# Antibody contacts on a charged helix of a YcfA family protein

A lysine projects from a charged helix of the target, a YcfA family protein, and lies against tryptophan and phenylalanine rings of the starting antibody Fv. All structures and binding outcomes here are predictions from modeling, not measurements.

Target: MPKLPVLTPRDVIRILEKRGFVLDRAKGSHHIYLHPDTKRRTVVPVHRRDLPQGTLLSILKQAGIDREELEELL

Starting Fv: VH: QVQLVQSGAEVKKPGASVKVSCKAFGYTSTKNTTHWVRQAPGQGLEWVGWIFPKFGTTNYAQKFQGRVTMTRDTSISTAYMELSRLRSDDTAVYYCAREGGPFGSSRYFDYWGQGTMVTVSS VL: DIQMTQSPSSVSASVGDRVTIACRASQSDDNYVNWYQQRPGKAPQLLIYATSNRQSGVPSRFSGSGSGTDFTLTINSLQPEDFATYYCQQKSYSTFTFGGGTKLEIK

In silico complex, binder last:
Amino acid sequence: MPKLPVLTPRDVIRILEKRGFVLDRAKGSHHIYLHPDTKRRTVVPVHRRDLPQGTLLSILKQAGIDREELEELL
Amino acid sequence: QVQLVQSGAEVKKPGASVKVSCKAFGYTSTKNTTHWVRQAPGQGLEWVGWIFPKFGTTNYAQKFQGRVTMTRDTSISTAYMELSRLRSDDTAVYYCAREGGPFGSSRYFDYWGQGTMVTVSS
Amino acid sequence: DIQMTQSPSSVSASVGDRVTIACRASQSDDNYVNWYQQRPGKAPQLLIYATSNRQSGVPSRFSGSGSGTDFTLTINSLQPEDFATYYCQQKSYSTFTFGGGTKLEIK
């Protein structure tokens, strides 16, 4: 299985917003994004470094964004 | 070959709305975010917002929240910006621009439309 | 939101001069800046992206540098076609901000 791209929290937030997620609330370094139609929530740890692959996978899974859709959002 | 062609100049009265179009040529319009940027006479560039045509999702500068609506028609590769409750300080040239750059790098506006002059006068 | 402060707001120079334009971001959220050139009556054109990379077709007399909150555009040996207004631009998450512009005029 090909590896996910290396993305920062800012990259991920942009992907979520392009897909229709909006910031629901920020709790410290954890920003919660909500999709108003699907009601899915995902948590983005905002800091300055690249996200670990496992964290990125978890964010995308919670958002309901599969590999094909991610490629369209990049 | 990339080109963005905008609709013609508009003259409007205060309180009216205007809808400017931006037709994309030479690229798949659903793959790139389209931005709107305005410039009042003798003034600088002011970012209005973006639309991602694939999903129709948008983000607007706070100043324009509640007055601007961006839409698109993917079948004709055209993006639209509608600004309502116009006032004289909305007089400006409105540009559309394509967002370029690889994801994970700086995001820049590599191609611009020719601009649409919108004049709001009594 | 990021605010971008450009200086100077205008500069008078002669053909052959070297000009440096500064751009400062209010926060260090993005380490990159883009520069645009706008000739009178024309749409802006991308000049420099990601701080220091020239767009295709841009002469080597244009260079960009900087990091953090402080960025510069340098034009070496000005040519008649370089008299224009220059804007810096940065993004912050999903919003985008331009500097106020620097008008470069012939002395």
């Amino acid at each position: 299985m090909p590896k996910l791209p290396v993305l920062t929290p800012r990259d991920v937030i942009r992907i979520l917003e392009k897909r229709g997620f909006v910031l629901d609330r920020a709790k410290g370094s954890h920003h919660i994004y909500l999709h108003p139609d699907t009601k899915r929530r995902t948590v983005v740890p905002v800091h300055r470094r690249d996200l670990p692959q496992g964290t990125l996978l978890s964010i995308l899974k919670q958002a309901g964004i599969d590999r094909e859709e991610l490629e369209e959002l990049l | 070959q990339v080109q963005l062609v905008q609709s013609g100049a508009e003259v409007k009265k205060p309180g009216a709305s205007v809808k400017v179009s931006c037709k994309a040529f030479g690229y798949t319009s659903t793959k790139n975010t389209t931005h709107w940027v305005r410039q009042a006479p003798g003034q600088g560039l002011e970012w209005v917002g973006w639309i991602f045509p694939k999903f129709g999702t948008t983000n607007y500068a706070q100043k324009f929240q509640g007055r601007v609506t961006m839409t698109r028609d993917t079948s004709i590769s055209t993006a639209y910006m509608e600004l309502s409750r116009l006032r004289s300080d909305d007089t400006a040239v409105y540009y559309c621009a394509r967002e370029g750059g690889p994801f994970g790098s700086s995001r820049y506006f590599d191609y611009w439309g020719q601009g649409t002059m919108v004049t709001v006068s009594s | 939101d990021i605010q971008m402060t450009q200086s100077p707001s205008s500069v008078s120079a002669s053909v052959g001069d070297r000009v440096t334009i500064a751009c400062r971001a209010s926060q260090s959220d993005d380490n990159y800046v883009n520069w645009y050139q706008q000739r009178p009556g024309k749409a802006p054109q991308l000049l420099i992206y990601a701080t220091s990379n020239r767009q295709s077709g841009v002469p080597s007399r244009f260079s960009g540098s900087g990091s953090g909150t402080d960025f510069t555009l340098t034009i070496n040996s000005l040519q008649p076609e370089d008299f224009a207004t220059y804007y810096c631009q940065q993004k912050s998450y999903s919003t985008f901000t331009f500097g106020g512009g620097t008008k470069l005029e012939i002395k």

Numbering is sequential along each chain, not by an antibody convention. Antibody residues are marked heavy-chain or light-chain, and unmarked ones belong to the target. Each step mutates the template, the best design so far.

## Step 1. Heavy-chain T57N

Heavy-chain T57N ranks far worse than the starting design, which remains the template. In CDR-H2, the threonine rests against Lys18 and hydrogen bonds to its backbone. The asparagine variant cannot be placed reliably on the target. Asparagine can also donate a hydrogen bond, so the threonine's compact, branched shape may be what matters.

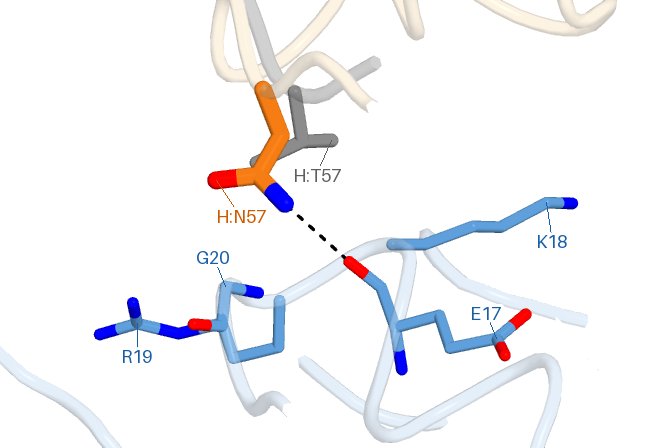
Heavy-chain T57N near Glu17, Lys18, Arg19 and Gly20, with the old side chain gray, the new one orange and target residues blue. The close-ups each come from a single predicted structure, whose polar contacts are dashed; the text follows the consensus of the predictions, so the two can differ.

## Step 2. Heavy-chain F55E

Heavy-chain F55E is predicted to destabilize the complex and is dropped. The CDR-H2 phenylalanine lies against Arg19, Glu69 and Leu73, whereas glutamate makes a salt bridge with Arg19 and loses the packing. The charge pair apparently cannot repay the loss of a ring that covers leucine and the aliphatic parts of charged side chains.

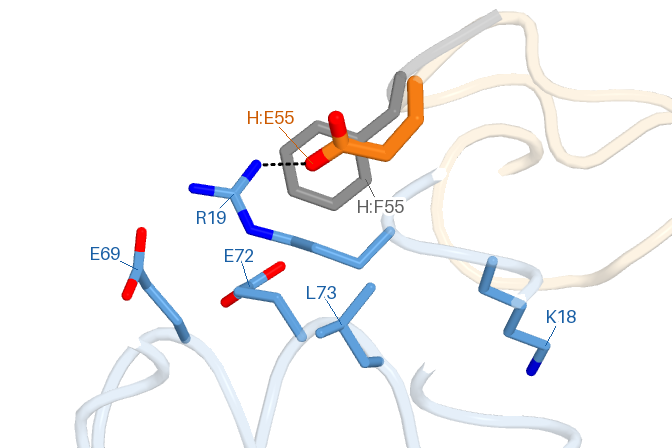
Heavy-chain F55E beside target residues Arg19, Glu69 and Leu73.

## Step 3. Heavy-chain T57D

Heavy-chain T57D scores far below the template. No dependable model shows what replaces the threonine's contacts with Lys18. Ionized aspartate has no side-chain hydrogen to donate, and its charge may be costly so close to the target's backbone.

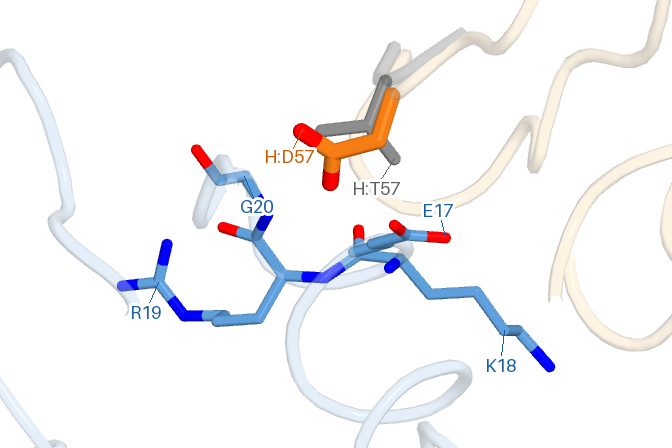
Heavy-chain T57D overlaid on the template's pose, near Glu17 through Gly20.

## Step 4. Light-chain S94R

Light-chain S94R ranks about level with the template and is not adopted. The CDR-L3 serine hydrogen bonds to Glu17, while arginine only grazes that residue, forming no salt bridge despite its opposite charge. A new backbone hydrogen bond between light-chain Lys91 and Arg10 may offset the loss.

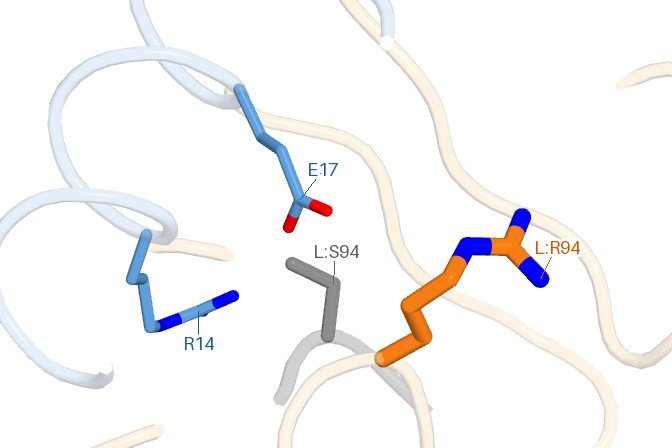
Light-chain S94R with target residues Arg14 and Glu17.

## Step 5. Heavy-chain T57W

Heavy-chain T57W is computed to be highly unfavorable, so threonine stays. The variant has no trustworthy pose, but an indole probably cannot fit where threonine approaches the Lys18 backbone. Amide, acid and aromatic replacements all fare badly, and all are larger than threonine, which suggests a tight site suited to a small hydroxyl-bearing residue.

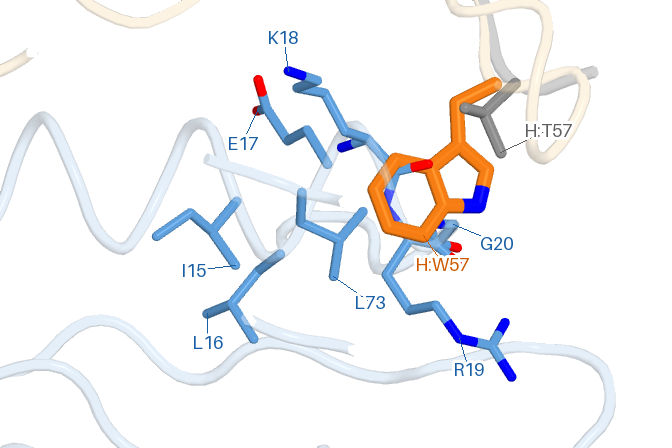
Heavy-chain T57W superimposed on the template's pose, beside Ile15 through Gly20 and Leu73.

## Step 6. Heavy-chain W50S

With heavy-chain W50S, the design ranks far worse and is set aside. The CDR-H2 tryptophan spreads across Glu17 and Lys18, and with serine the binding mode becomes uncertain. Serine is likely too short to supply that surface: even charged residues have methylene groups that a broad ring can cover.

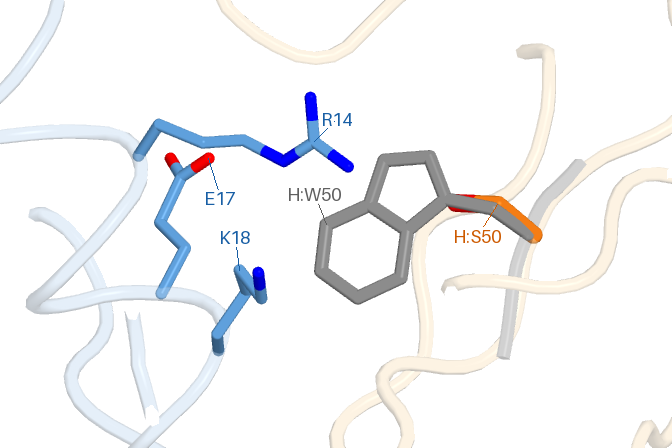
Heavy-chain W50S laid onto the template's pose, with Arg14, Glu17 and Lys18.

## Step 7. Heavy-chain F52P

Heavy-chain F52P is predicted to destabilize the complex severely and is discarded. This CDR-H2 phenylalanine bridges Lys18 and Leu73. Proline removes the aromatic ring and restricts the backbone, so either lost packing or a distorted loop could be responsible. Without a reliable pose, the two cannot be separated.

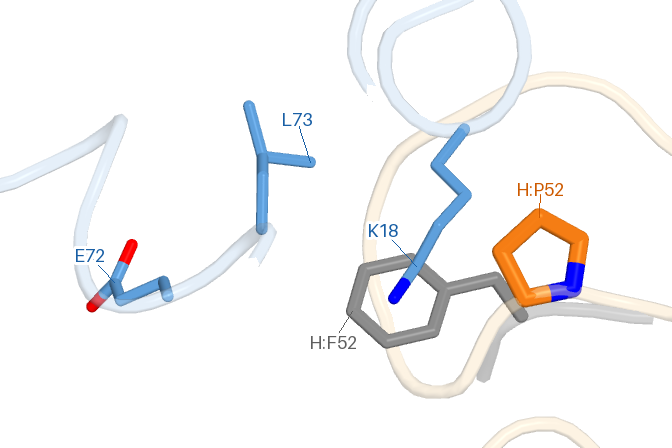
Heavy-chain F52P overlaid on the template's pose, near Lys18, Glu72 and Leu73.

## Step 8. Heavy-chain T33R

The heavy-chain T33R mutation scores far below the template, which is unchanged. In CDR-H1, the threonine makes only glancing contact with Arg14 and Lys18. The arginine variant's placement is unresolved, but repulsion from these positive target residues is a plausible cause.

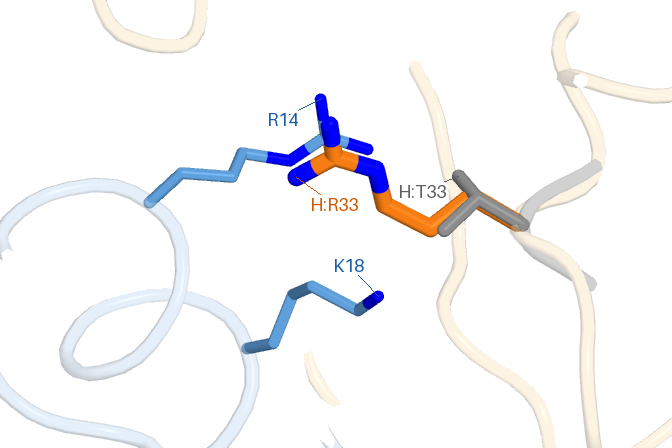
Heavy-chain T33R superimposed on the template's pose, beside Arg14 and Lys18.

## Step 9. Heavy-chain E99Y

Heavy-chain E99Y ranks worse and is not kept. The CDR-H3 glutamate forms a salt bridge with Arg14, which tyrosine hardly contacts. The pose also shifts: heavy-chain Phe55 leaves Glu69, heavy-chain Phe103 leaves Leu7 and Asp11, and heavy-chain Arg107 approaches the similarly charged Arg10. A new backbone hydrogen bond between heavy-chain Lys31 and Lys18 seems insufficient to compensate.

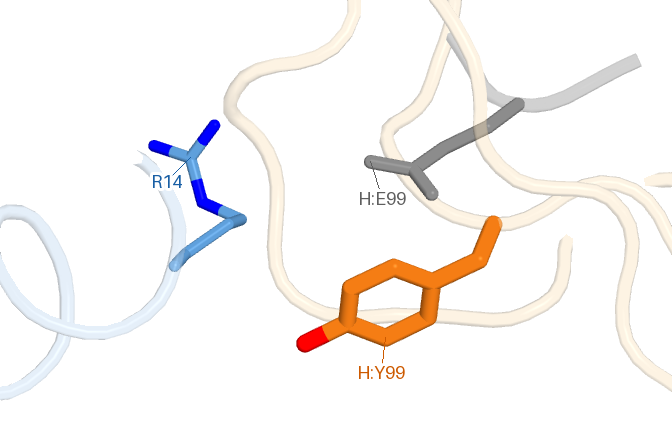
Heavy-chain E99Y next to target residue Arg14.

## Step 10. Heavy-chain F103Y

Heavy-chain F103Y is predicted to stabilize the complex, and the variant becomes the template. The CDR-H3 phenylalanine contacts Leu7, Asp11, Arg14, Ile15 and Leu74. Tyrosine keeps Leu7 and Leu74, gives up the others and reaches Pro5. Its hydroxyl may favor a more exposed ring position, but the contacts alone do not explain the gain.

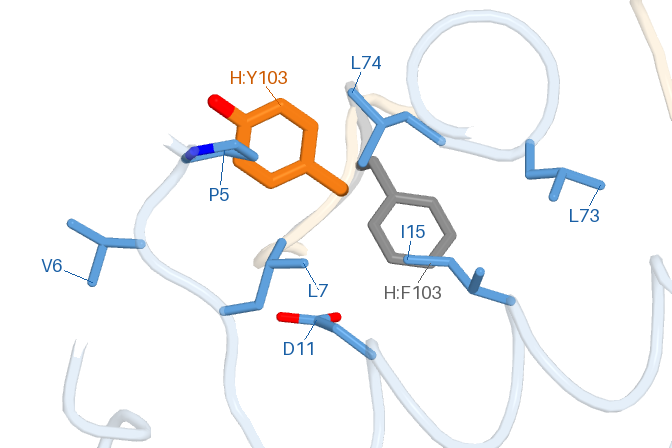
Heavy-chain F103Y among target residues Pro5, Leu7, Asp11, Ile15 and Leu74.

## Step 11. Heavy-chain T33F

Heavy-chain T33F scores above the template and is carried forward with F103Y. In the outgoing template, the threonine hydrogen bonds to Arg14. Phenylalanine trades that bond for packing across Arg14, Glu17 and Lys18. Since a large neutral ring is accommodated, arginine's trouble in step 8 more likely reflects charge than bulk.

The pose shifts too, so the benefit may not be wholly local. Arg10 now lies against light-chain Tyr32 and, despite their like charges, heavy-chain Arg107. It loses its packing with light-chain Tyr93 and its backbone hydrogen bond with light-chain Asp29, while heavy-chain Thr57 no longer rests against Lys18.

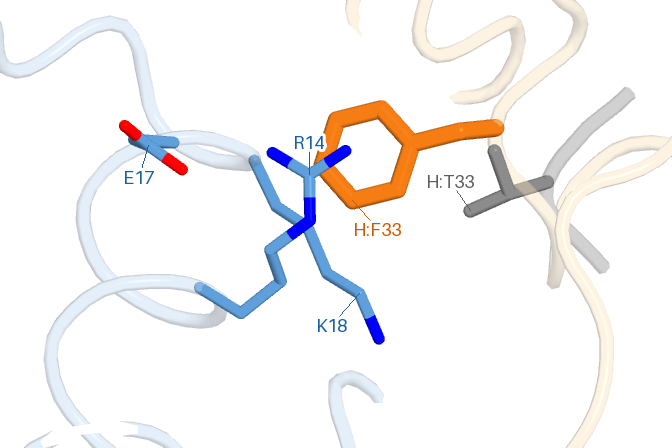
Heavy-chain T33F with target residues Arg14, Glu17 and Lys18.

## Step 12. Light-chain K91V

Light-chain K91V is computed to be roughly neutral, and the template keeps lysine. This CDR-L3 residue has mixed contacts, forming a salt bridge with Glu17 while lying against the positive Arg14. Valine, which merely brushes Arg10, removes attraction and repulsion together, and the effects may cancel.

Elsewhere, light-chain Tyr93 gains packing with Ile13 and Val46, and heavy-chain Arg107 transfers its packing from Arg10 to Arg14. Salt bridges from heavy-chain Lys54 to Glu72 and from light-chain Asp30 to Arg10 are lost.

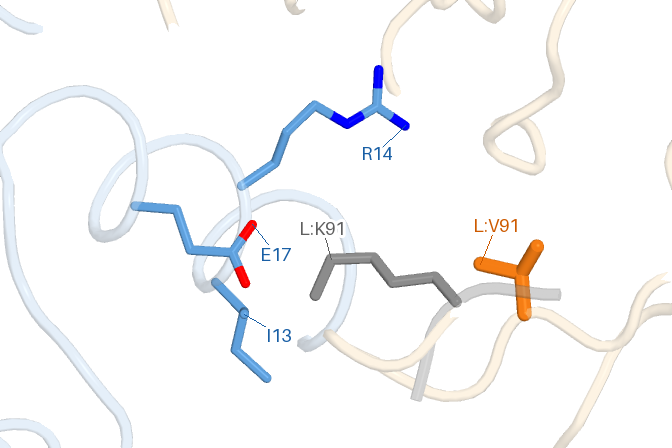
Light-chain K91V near target residues Ile13, Arg14 and Glu17.

## Step 13. Heavy-chain E99D

Heavy-chain E99D ranks far worse than the template and is rejected. Aspartate keeps the charge but is a methylene shorter, so it may fail to reach Arg14, the glutamate's salt-bridge partner. No credible pose is available to confirm this. Tyrosine lacks the bridge at a smaller cost on the starting template, so the size of this drop is unexplained.

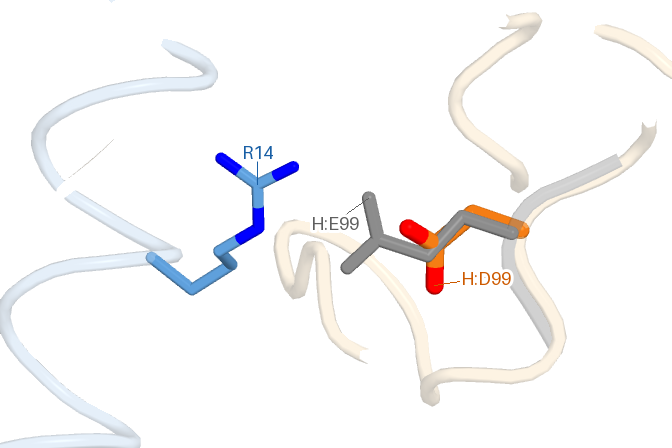
Heavy-chain E99D laid onto the template's pose, beside Arg14.

## Step 14. Heavy-chain S105G

Heavy-chain S105G is computed to be favorable and joins the template. The CDR-H3 serine only skims Asp11, and glycine has similarly faint contact with Arg10 and Asp11. The larger changes occur along the loop: heavy-chain Pro102 and heavy-chain Arg107 settle against Arg14, and heavy-chain Arg107 also leaves Arg10 and forms a salt bridge with Glu17. Heavy-chain Tyr103 loses Leu7 and Leu74. The gain therefore appears indirect, perhaps because replacing serine lets the loop rearrange.

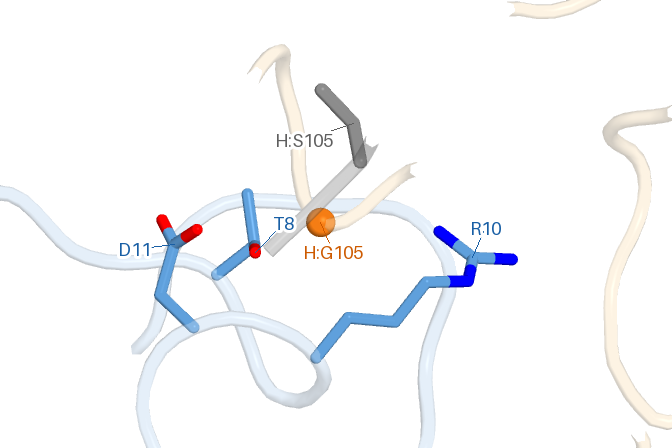
Heavy-chain S105G with target residues Thr8, Arg10 and Asp11.

## Step 15. Heavy-chain G105R

Heavy-chain G105R scores about the same as the template, so glycine stays. Where glycine lightly meets Arg10 and Asp11, arginine just grazes Arg10. Heavy-chain Tyr103 gains packing with Asp11 and Leu74, heavy-chain Gly104 gains a backbone hydrogen bond to Asp11, and heavy-chain Pro102 parts from Arg14. Tolerance of so large a residue suggests that glycine's size and flexibility do not by themselves explain step 14.

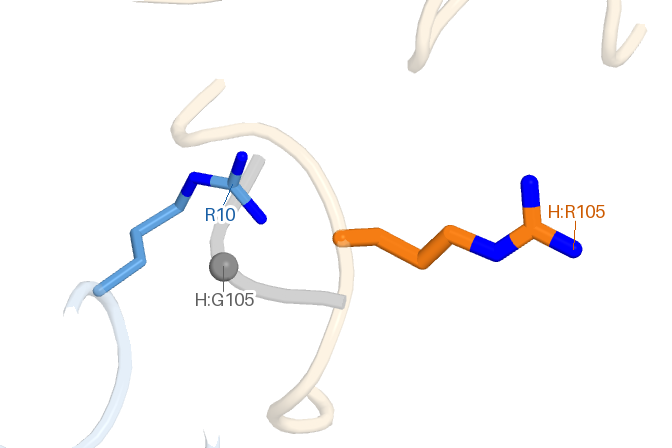
Heavy-chain G105R near Arg10, with the template laid onto the variant's pose.

## The resulting design

The best design overall carries heavy-chain T33F+F103Y+S105G. It ranks far better than the start, and its interface is predicted with confidence.

Final Fv: VH: QVQLVQSGAEVKKPGASVKVSCKAFGYTSTKNFTHWVRQAPGQGLEWVGWIFPKFGTTNYAQKFQGRVTMTRDTSISTAYMELSRLRSDDTAVYYCAREGGPYGGSRYFDYWGQGTMVTVSS VL: DIQMTQSPSSVSASVGDRVTIACRASQSDDNYVNWYQQRPGKAPQLLIYATSNRQSGVPSRFSGSGSGTDFTLTINSLQPEDFATYYCQQKSYSTFTFGGGTKLEIK

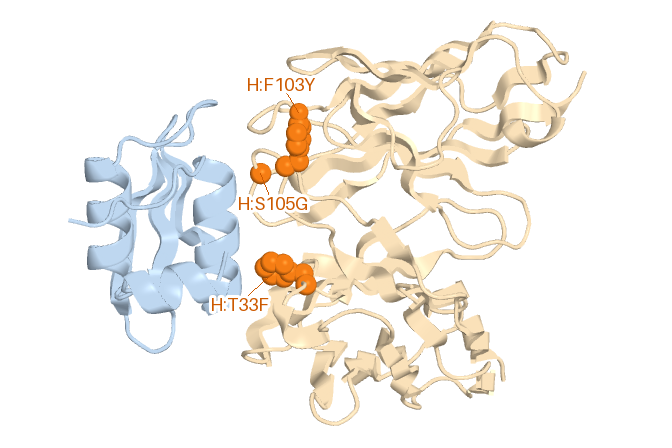
The whole final complex, with the target pale blue, the antibody pale orange and side chains that differ from the start as orange spheres.

## What this target wants from a binder

The predictions favor aromatic rings laid over the charged helix. In the final model, heavy-chain Phe33 covers Arg14, Glu17 and Lys18, heavy-chain Trp50 meets Glu17, heavy-chain Phe52 meets Lys18, and heavy-chain Phe55 spans Arg19 and Leu73. Beside these rings, the preferred polar residues are heavy-chain Thr57, hydrogen bonded to the Lys18 backbone, and heavy-chain Glu99, although its Arg14 salt bridge is not among the final contacts.

In CDR-H3, the models prefer tyrosine to phenylalanine at heavy-chain 103 and glycine to serine at heavy-chain 105, where arginine does about as well as glycine. Modeled salt bridges link heavy-chain Lys54 to Glu72, light-chain Asp30 to Arg10, and both heavy-chain Arg107 and light-chain Lys91 to Glu17. Light-chain positions 91 and 94 each tolerate the one replacement tried, so their polar contacts look dispensable.

The predictions argue against replacing the CDR-H2 rings with polar residues or proline, enlarging heavy-chain 57, putting arginine at heavy-chain 33, or shortening the acid at heavy-chain 99. Despite the target's many charges, they favor keeping aromatic cover over trading it for a salt bridge.